# Designing a minibinder against a bacterial DUF4303 domain-containing protein

Target, a bacterial DUF4303 domain-containing protein: MMFDVEKLTDFAEAEIQRFATTHQDETFYAFCIDAQLLCLNSEEQLEKTLASHQHSPANGRNGEQAQDWRDNPARWAYQGFATFDQDNGFDDELYDDHLDMDEDQRKTSEYARAMDRVLELLAEREAFRFLKTSDDFRAIRVEHDY

Starting binder: MSRKKQIRELMLLAAKSGGSPVMRELRYRLYRLVAKGKVSFEEARAVIRSGDVEELARLVEEREAAA

Folding the sequences together gives this model.
């Protein structure tokens, strides 16, 4: 009963590389692990999203509201472009345990440690090398506060 | 089932279908309504499965206005 970090990393790396082959014209600024979803967003898709949502906030896309769209994978074009599951080493029961923890405990859960290790290994393997990335590109784990 | 687990299940379901920018924003607002208990898991799952952007918009707007 544990996350298979090597399988998860192998799967994520393969899916990122496959994704890159069909998205060569976009510049990506973030990757994240969100629950069991692998997520990416590009500057081009962010602009498309902002443009399509007739923004009523006084500050438009330069303000605090544009940053909210930039940093929220639920609003990204490529949320869940690939998904972890039992076949690639994801443990649903351990993730359910994570969701039952309080905020401080979740920072060091089995899930959090495993996903942070996956992110570390992806960086070591240079898994994002075939994506065109921005200077501030980051790969992070996210927790939603809905 | 906890609301956090319900929202995770809805996100997994939605990821399979993709969607336009409008659809994605409506889904995000839907997740917030589920978190607040203003939309049930069953209602949310049904509207995500249908993929009907007009139905989703109507549900979201009605339940946001009712609060």
């Amino acid at each position: 009963m544990m996350f298979d970090v090597e399988k998860l990393t192998d799967f994520a790396e393969a899916e990122i590389q496959r994704f890159a082959t069909t998205h060569q014209d976009e510049t990506f600024y973030a990757f994240c692990i969100d629950a069991q979803l692998l997520c990416l967003n590009s500057e081009e898709q962010l602009e498309k999203t902002l443009a399509s949502h007739q923004h009523s906030p006084a500050n438009g896309r330069n303000g605090e509201q544009a940053q909210d769209w930039r940093d929220n994978p639920a609003r990204w074009a490529y949320q869940g472009f690939a998904t972890f599951d039992q076949d690639n080493g994801f443990d649903d029961e351990l993730y359910d345990d994570h969701l039952d923890m309080d905020e401080d405990q979740r920072k060091t859960s089995e899930y959090a440690r495993a996903m942070d290790r996956v992110l570390e290994l992806l960086a070591e393997r240079e898994a994002f090398r075939f994506l065109k990335t921005s200077d501030d590109f980051r790969a992070i784990r996210v927790e939603h506060d809905y | 089932m906890s609301r956090k687990k319900q929202i995770r299940e809805l996100m997994l379901l939605a990821a399979k279908s993709g969607g336009s920018p409008v659809m994605r924003e409506l889904r995000y607002r839907l997740y917030r309504l589920v978190a607040k208990g203003k939309v049930s898991f069953e209602e949310a799952r049904a509207v995500i499965r249908s993929g009907d952007v007009e139905e989703l918009a109507r549900l979201v707007e009605e339940r946001e206005a009712a609060a």

Every structure and binding outcome described here came from computation rather than experiment.

## The edges of helices 1 and 2

The first mutant carried V22→G and A35→L, and its predicted binding was greatly weakened relative to the parent, the best design so far. Binder L35 lay against target Y146 just as alanine had, while G22 lost valine's slight contact with target S52 and H53. Glycine may have destabilized helix 2, whose R24 also lost a hydrogen bond to target T49.

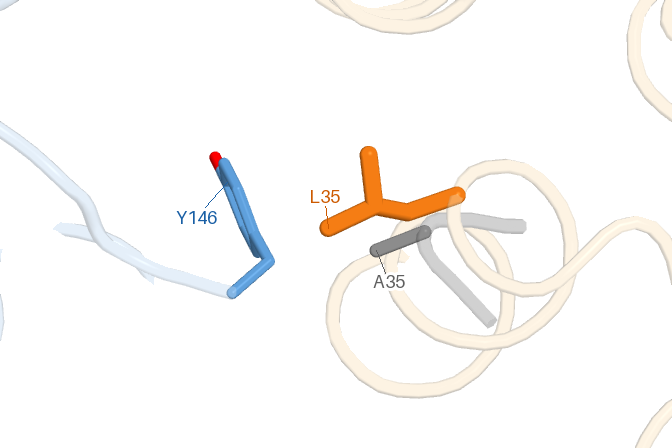
A35→L beside target Y146, with the old side chain in gray, the new one in orange and target residues in blue. In every panel, a dashed line is a polar contact in that particular model; a bond that most other predictions lack is treated as absent in the text.

L12→E with R32→Y left the design a weaker predicted binder. Like leucine, binder E12 touched target L37, and it now hydrogen-bonded to target Q36, but Y32 lost arginine's marginal contact with target Y146. Placing a carboxylate beside a hydrophobic residue may have cost more than the hydrogen bond returned.

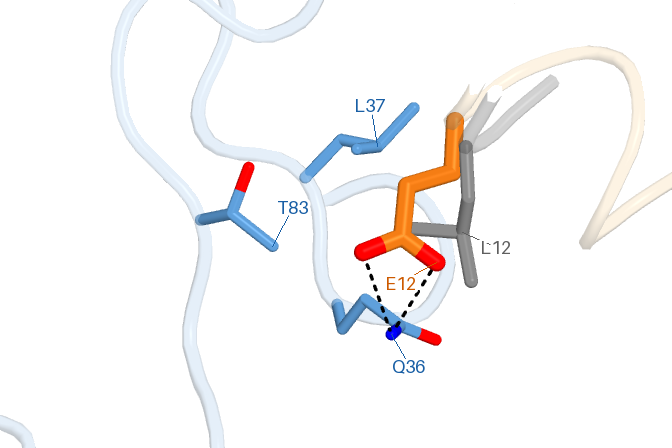
L12→E with target Q36, L37 and T83.

Benchmarked against the parent, the mutant with P21→V, R24→A and E25→A ranked lower for predicted binding. Binder V21 lacked proline's backbone hydrogen bond to target H53, and A24 lacked arginine's hydrogen bonds to target T49 and W76. Binder A25 still touched target W69 but could not form glutamate's salt bridge to target R75. Any of these losses could have contributed.

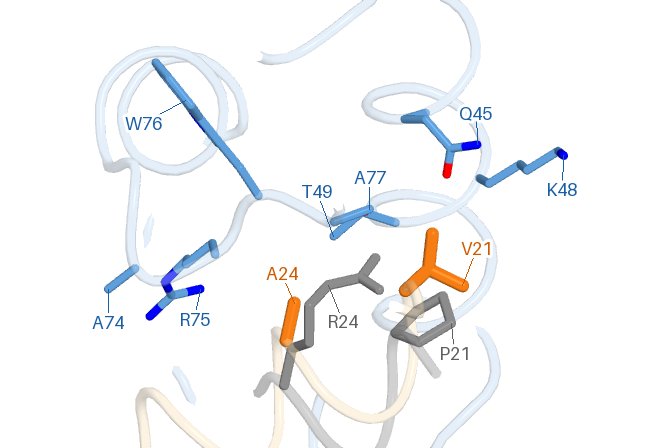
R24→A and P21→V near target K48, T49, R75, W76 and A77.

Predicted affinity following L12→R and A15→F turned out far lower. Binder R12 gained a hydrogen bond to target Q36 and a salt bridge to target D92, but gave up leucine's packing on target L37. Binder F15 pressed against target G80, which alanine had only grazed. Since binder M11 and P21 also lost contacts, the larger side chains may have displaced the helices.

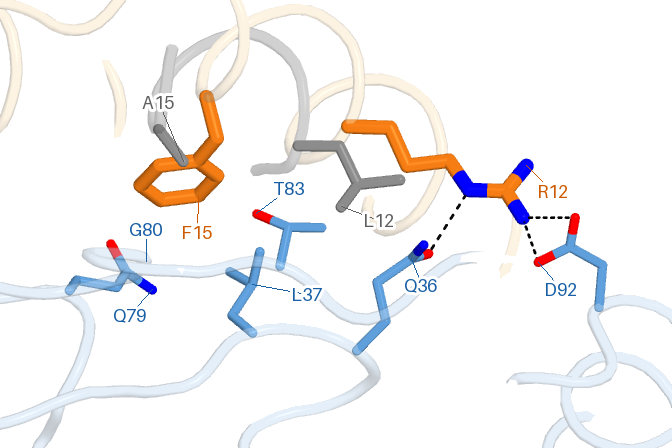
L12→R and A15→F near target Q36, L37, G80 and D92.

## Helix 2 and its neighbors

R24→A with L33→A produced tighter predicted binding than the parent. Binder A24 gave up arginine's hydrogen bonds but sat against target R75 and W76, and P21 gained contact with target A77. Position 33 had no lasting target contact either way. A small residue at 24 may have let helix 2 settle closer without bringing positive charge near target R75, although neither mutation was tested alone. This mutant became the parent.

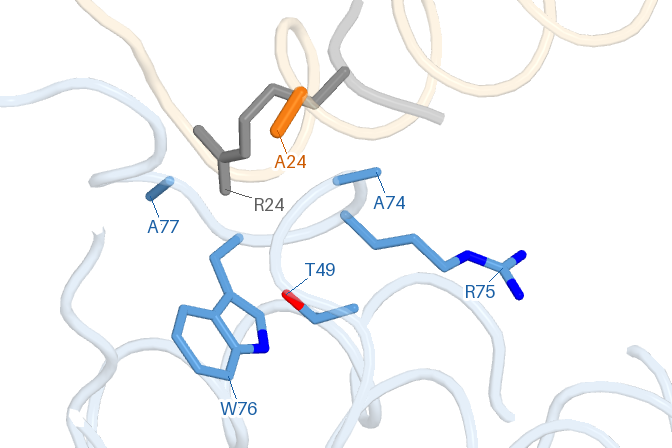
R24→A among target T49, R75, W76 and A77.

In silico, V34→H with E61→Y left affinity about the same. Neither binder position engaged the target before or after mutation, and the parent was retained.

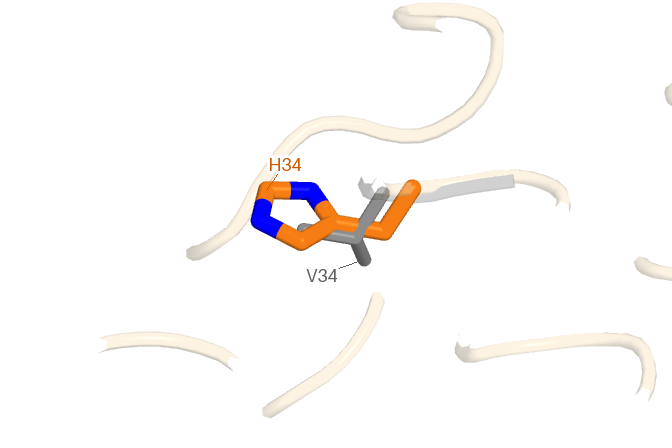
V34→H, with no target residue close enough to be drawn.

For E25→V with Y28→G, the prediction was much weaker binding. Binder V25 touched target T49, H53 and W69 but lost the salt bridge to target R75. Binder Y28 had covered target A74, R75 and Y146, whereas glycine scarcely reached A74 and R75. The mutant thus removed both a charge partner and an aromatic cover from the same target arginine, a plausible reason for the large loss.

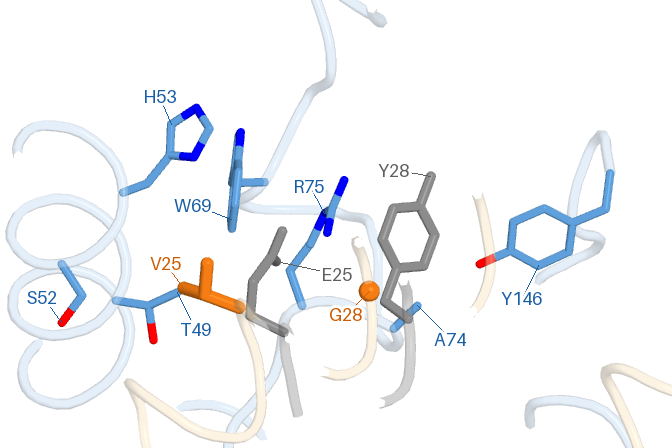
E25→V and Y28→G with target H53, W69, A74, R75 and Y146.

A15→V with S20→P made the design a weaker binder in the model. Binder V15 extended alanine's contact with target G80 to L37 and Q79, while P20 lost serine's faint contact with target A77. The added packing brought no net gain, perhaps because branched valine suits a helix less well or because proline constrained the loop.

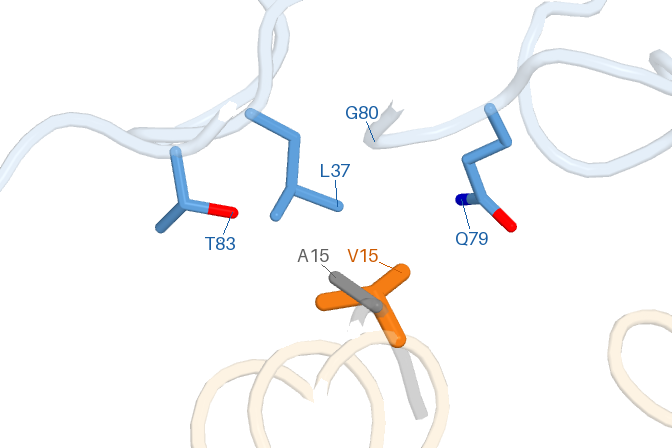
A15→V beside target L37, Q79 and G80.

## The surface around target L37 and R75

Compared with the parent, the mutant with M11→R, S20→E and Y31→I ranked higher for predicted binding. Methionine at binder position 11 had simply rested on target L37. Arginine kept that contact, packed against target A74 and Y146, formed a salt bridge to target D34 and hydrogen-bonded to target Q79 and Y146. Binder E20 and I31 kept roughly their predecessors' contacts, with target A77 and Y146 respectively.

Arginine was therefore the likeliest source of the gain, since its aliphatic stem and charged tip suit a site that is partly hydrophobic and partly polar. All three mutations were carried into the new parent.

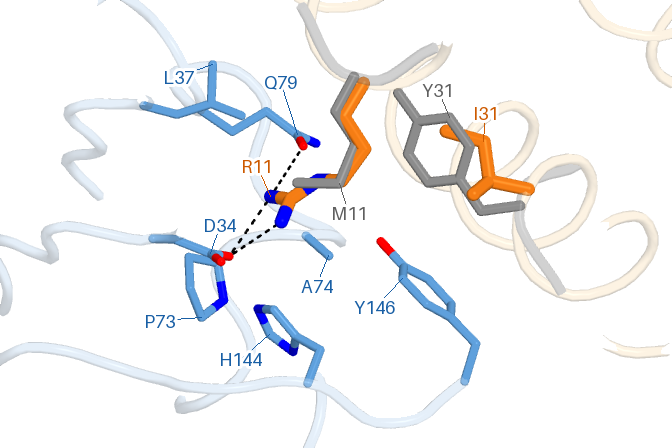
M11→R and Y31→I with target D34, L37, A74, Q79 and Y146.

Computed affinity after R8→I and E25→F was far lower. Binder R8 had formed salt bridges to target D92 and D96 and a hydrogen bond to target Q36; isoleucine offered only packing, against target A35, Y95 and Y146. Binder F25 touched target H53 and W69 but lost glutamate's hydrogen bond to W69 and salt bridge to R75. Hydrophobic contact apparently could not replace these polar pairings.

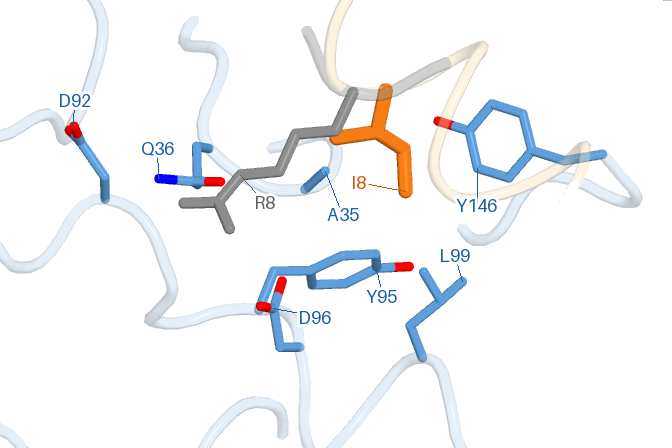
R8→I near target Q36, D92, Y95 and D96.

E25→K with R32→K produced far looser predicted binding. The mutant could not be placed reliably on the target, so its contacts were unknown. In the parent, binder R32 lay on target Y146 and E25 paired with target R75, which lysine at 25 would be expected to repel.

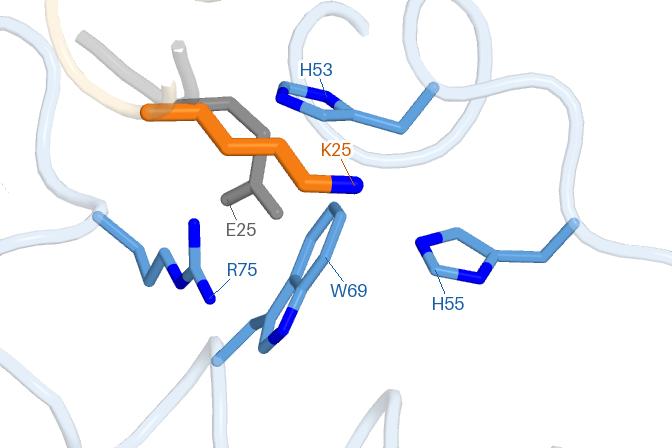
E25→K with target H53, W69 and R75.

In silico, R11→H with E25→R lowered affinity sharply, again without a trustworthy bound structure. Histidine, shorter and mostly neutral, was unlikely to reproduce binder R11's salt bridge to target D34. Arginine at binder position 25 would have brought like charge toward target R75.

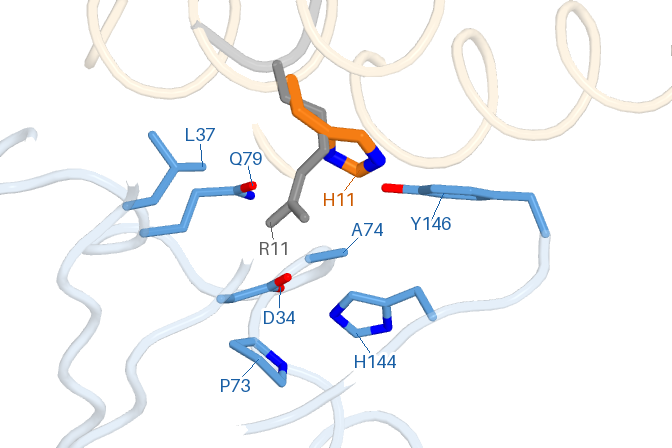
R11→H, laid onto the parent's pose, near target D34, L37, Q79 and Y146.

For K5→M, I7→M and A15→F, the predicted binding was greatly weakened. In the parent, these binder positions touched target D96, Y146 and G80 respectively, but the mutant's placement was too uncertain for comparison. Both mutants containing F15 had now fared badly, suggesting little room there, although other mutations accompanied it each time.

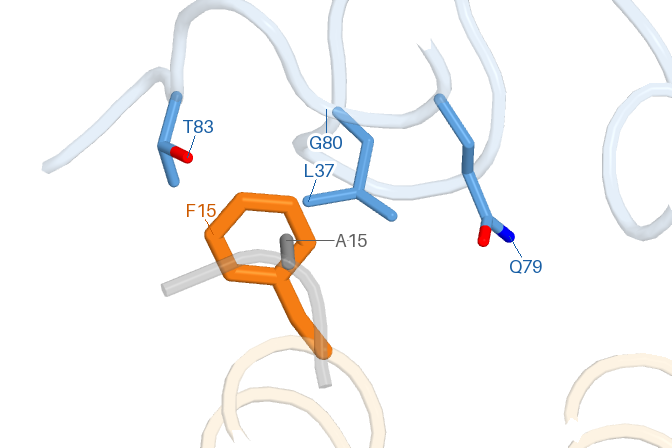
A15→F near target L37, Q79, G80 and T83.

## The face toward target A77 and Y146

A24→R, R27→Y and A65→R left the design a weaker predicted binder. Where alanine had sat lightly, binder R24 packed against target A77 and Q79 and hydrogen-bonded to the A77 backbone. Positions 27 and 65 stayed clear of the target. Binder R11 lost its packing on target Y146 and A15 its contact with target G80, so the restored arginine may have made its own contacts at the expense of others.

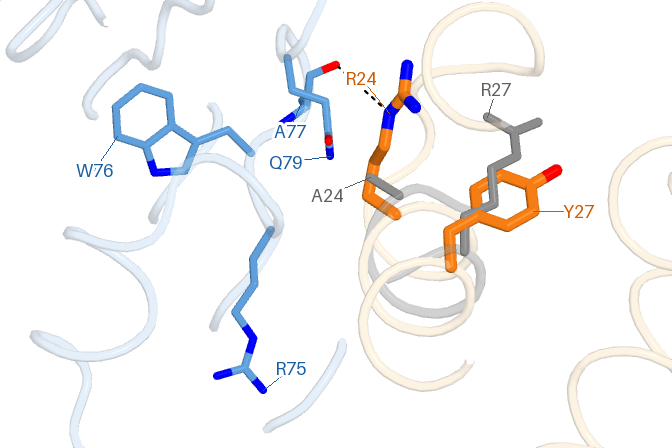
A24→R and R27→Y near target R75, W76, A77 and Q79.

Benchmarked against the parent, the R11→Q and I31→W mutant ranked lower for computed binding. Binder Q11 hydrogen-bonded to target D34 and Y146 but lacked arginine's salt bridge and packing. Binder W31 reached beyond target Y146 to A74 and H144, while Y28 and R32 lost contact with Y146. Either the missing charge or crowding by tryptophan could have been responsible.

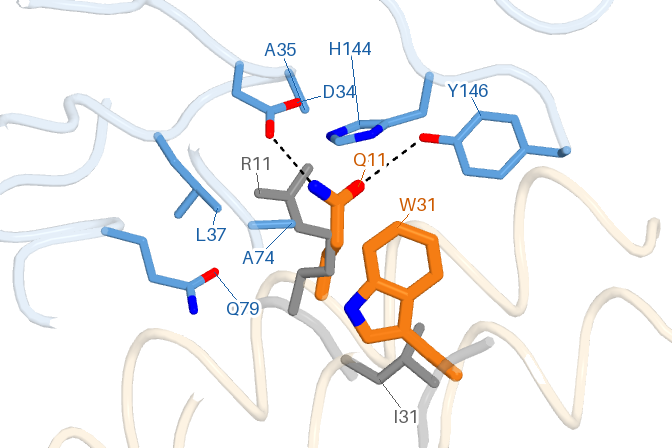
R11→Q and I31→W with target D34, A74, H144 and Y146.

Predicted affinity following A24→P, Y28→F and R32→W turned out lower. Binder P24 packed on target W76 and A77, and W32 kept arginine's contact with target Y146. Binder F28 still covered target A74 and R75 but no longer reached Y146, to which R11 also lost its hydrogen bond and packing. The missing tyrosine hydroxyl, or distortion of the helix by proline, may have loosened this cluster.

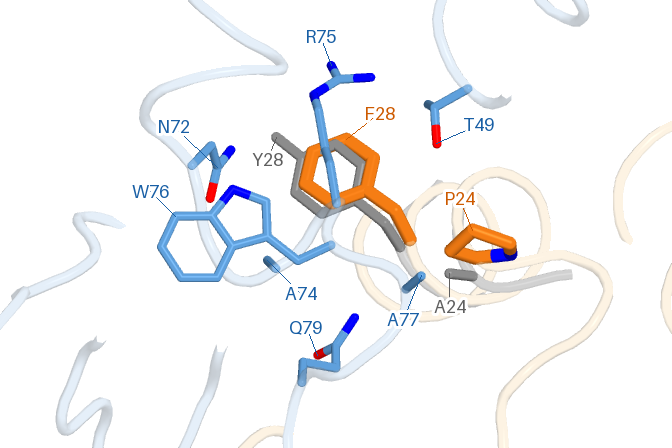
Y28→F and A24→P near target A74, R75, W76 and A77.

R8→K with R32→P produced much looser binding in the model. Binder K8 kept the contact with target Y95 and the salt bridge to target D96, but lost target D92 and Q36, suggesting that a single amino group could not span the site as arginine's guanidinium had. Binder P32 lost contact with target Y146 and probably disrupted helix 2 as well.

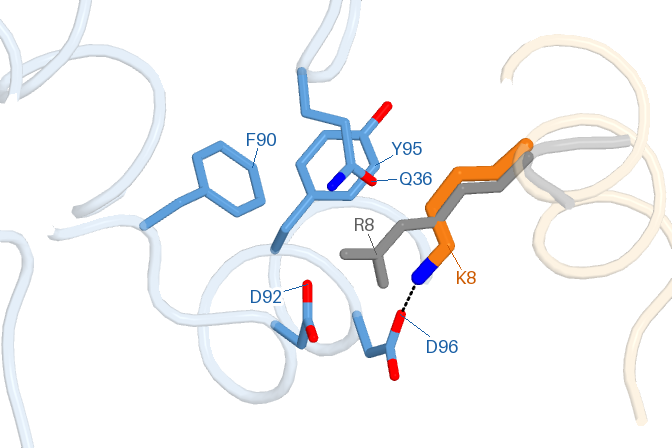
R8→K with target Q36, D92, Y95 and D96.

In silico, E25→K with I31→F lowered affinity greatly. Binder F31 lay against target Y146 as isoleucine had, but K25 touched only target H53, having lost both W69 and R75. The charge reversal was the likelier cause, consistent with the decline in every mutant that replaced E25.

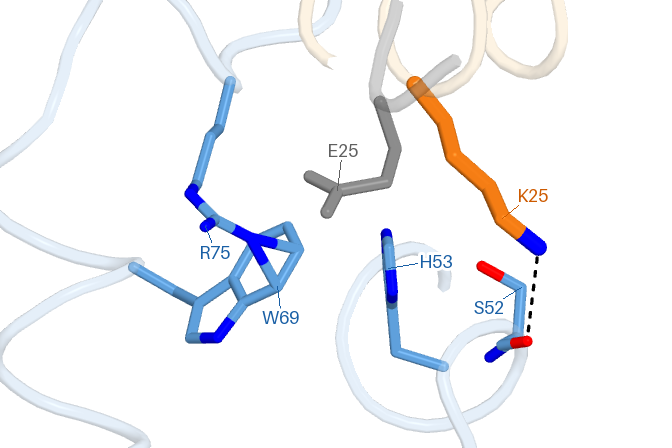
E25→K beside target S52, H53, W69 and R75.

For V34→H with E61→Y, this time on the parent containing R11, predicted binding improved. Neither binder position contacted the target. Elsewhere, binder A15 gained packing on target L37 and Q79, R11 lost its packing on target Y146, and R32 came near the like charge of target R75. These shifts did not clearly explain why a previously neutral pair now helped. Both mutations were kept.

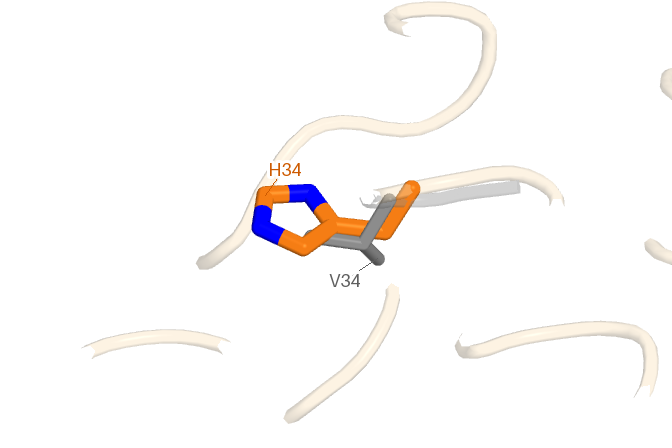
V34→H, shown without target residues because none lies close enough.

## The interface as a whole

This last mutant was the best design overall, combining M11→R, S20→E, R24→A, Y31→I, L33→A, V34→H and E61→Y. It was predicted to bind far better than the starting design, with a confidently modeled interface.

Final binder: MSRKKQIRELRLLAAKSGGEPVMAELRYRLIRAHAKGKVSFEEARAVIRSGDVEELARLVYEREAAA

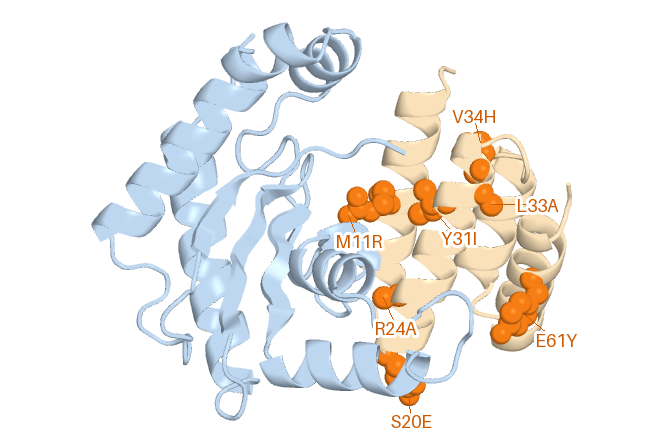
The final complex, with the target in pale blue, the binder in pale orange and side chains that differ from the start as orange spheres.

The predictions favored a binder anchored by matched charges. On helix 1, R8 bridged target D92 and D96, supported by K5 at D96, while R11 paired with target D34 and hydrogen-bonded to target Q79, H144 and Y146. On helix 2, E25 engaged target R75 and W69. Around these anchors, the favored binder residues were Y28 over target A74, R75 and Y146, isoleucines at 7 and 31 against target Y146, leucine at 12 beside target Q36, and small alanines at 15 and 24.

The predictions disfavored replacing either anchoring arginine, removing or reversing the negative charge at 25, adding charge at 12, enlarging position 15, and introducing glycine or proline within helix 2. Because every mutant combined mutations, these preferences remained inferences, best supported for glutamate at 25.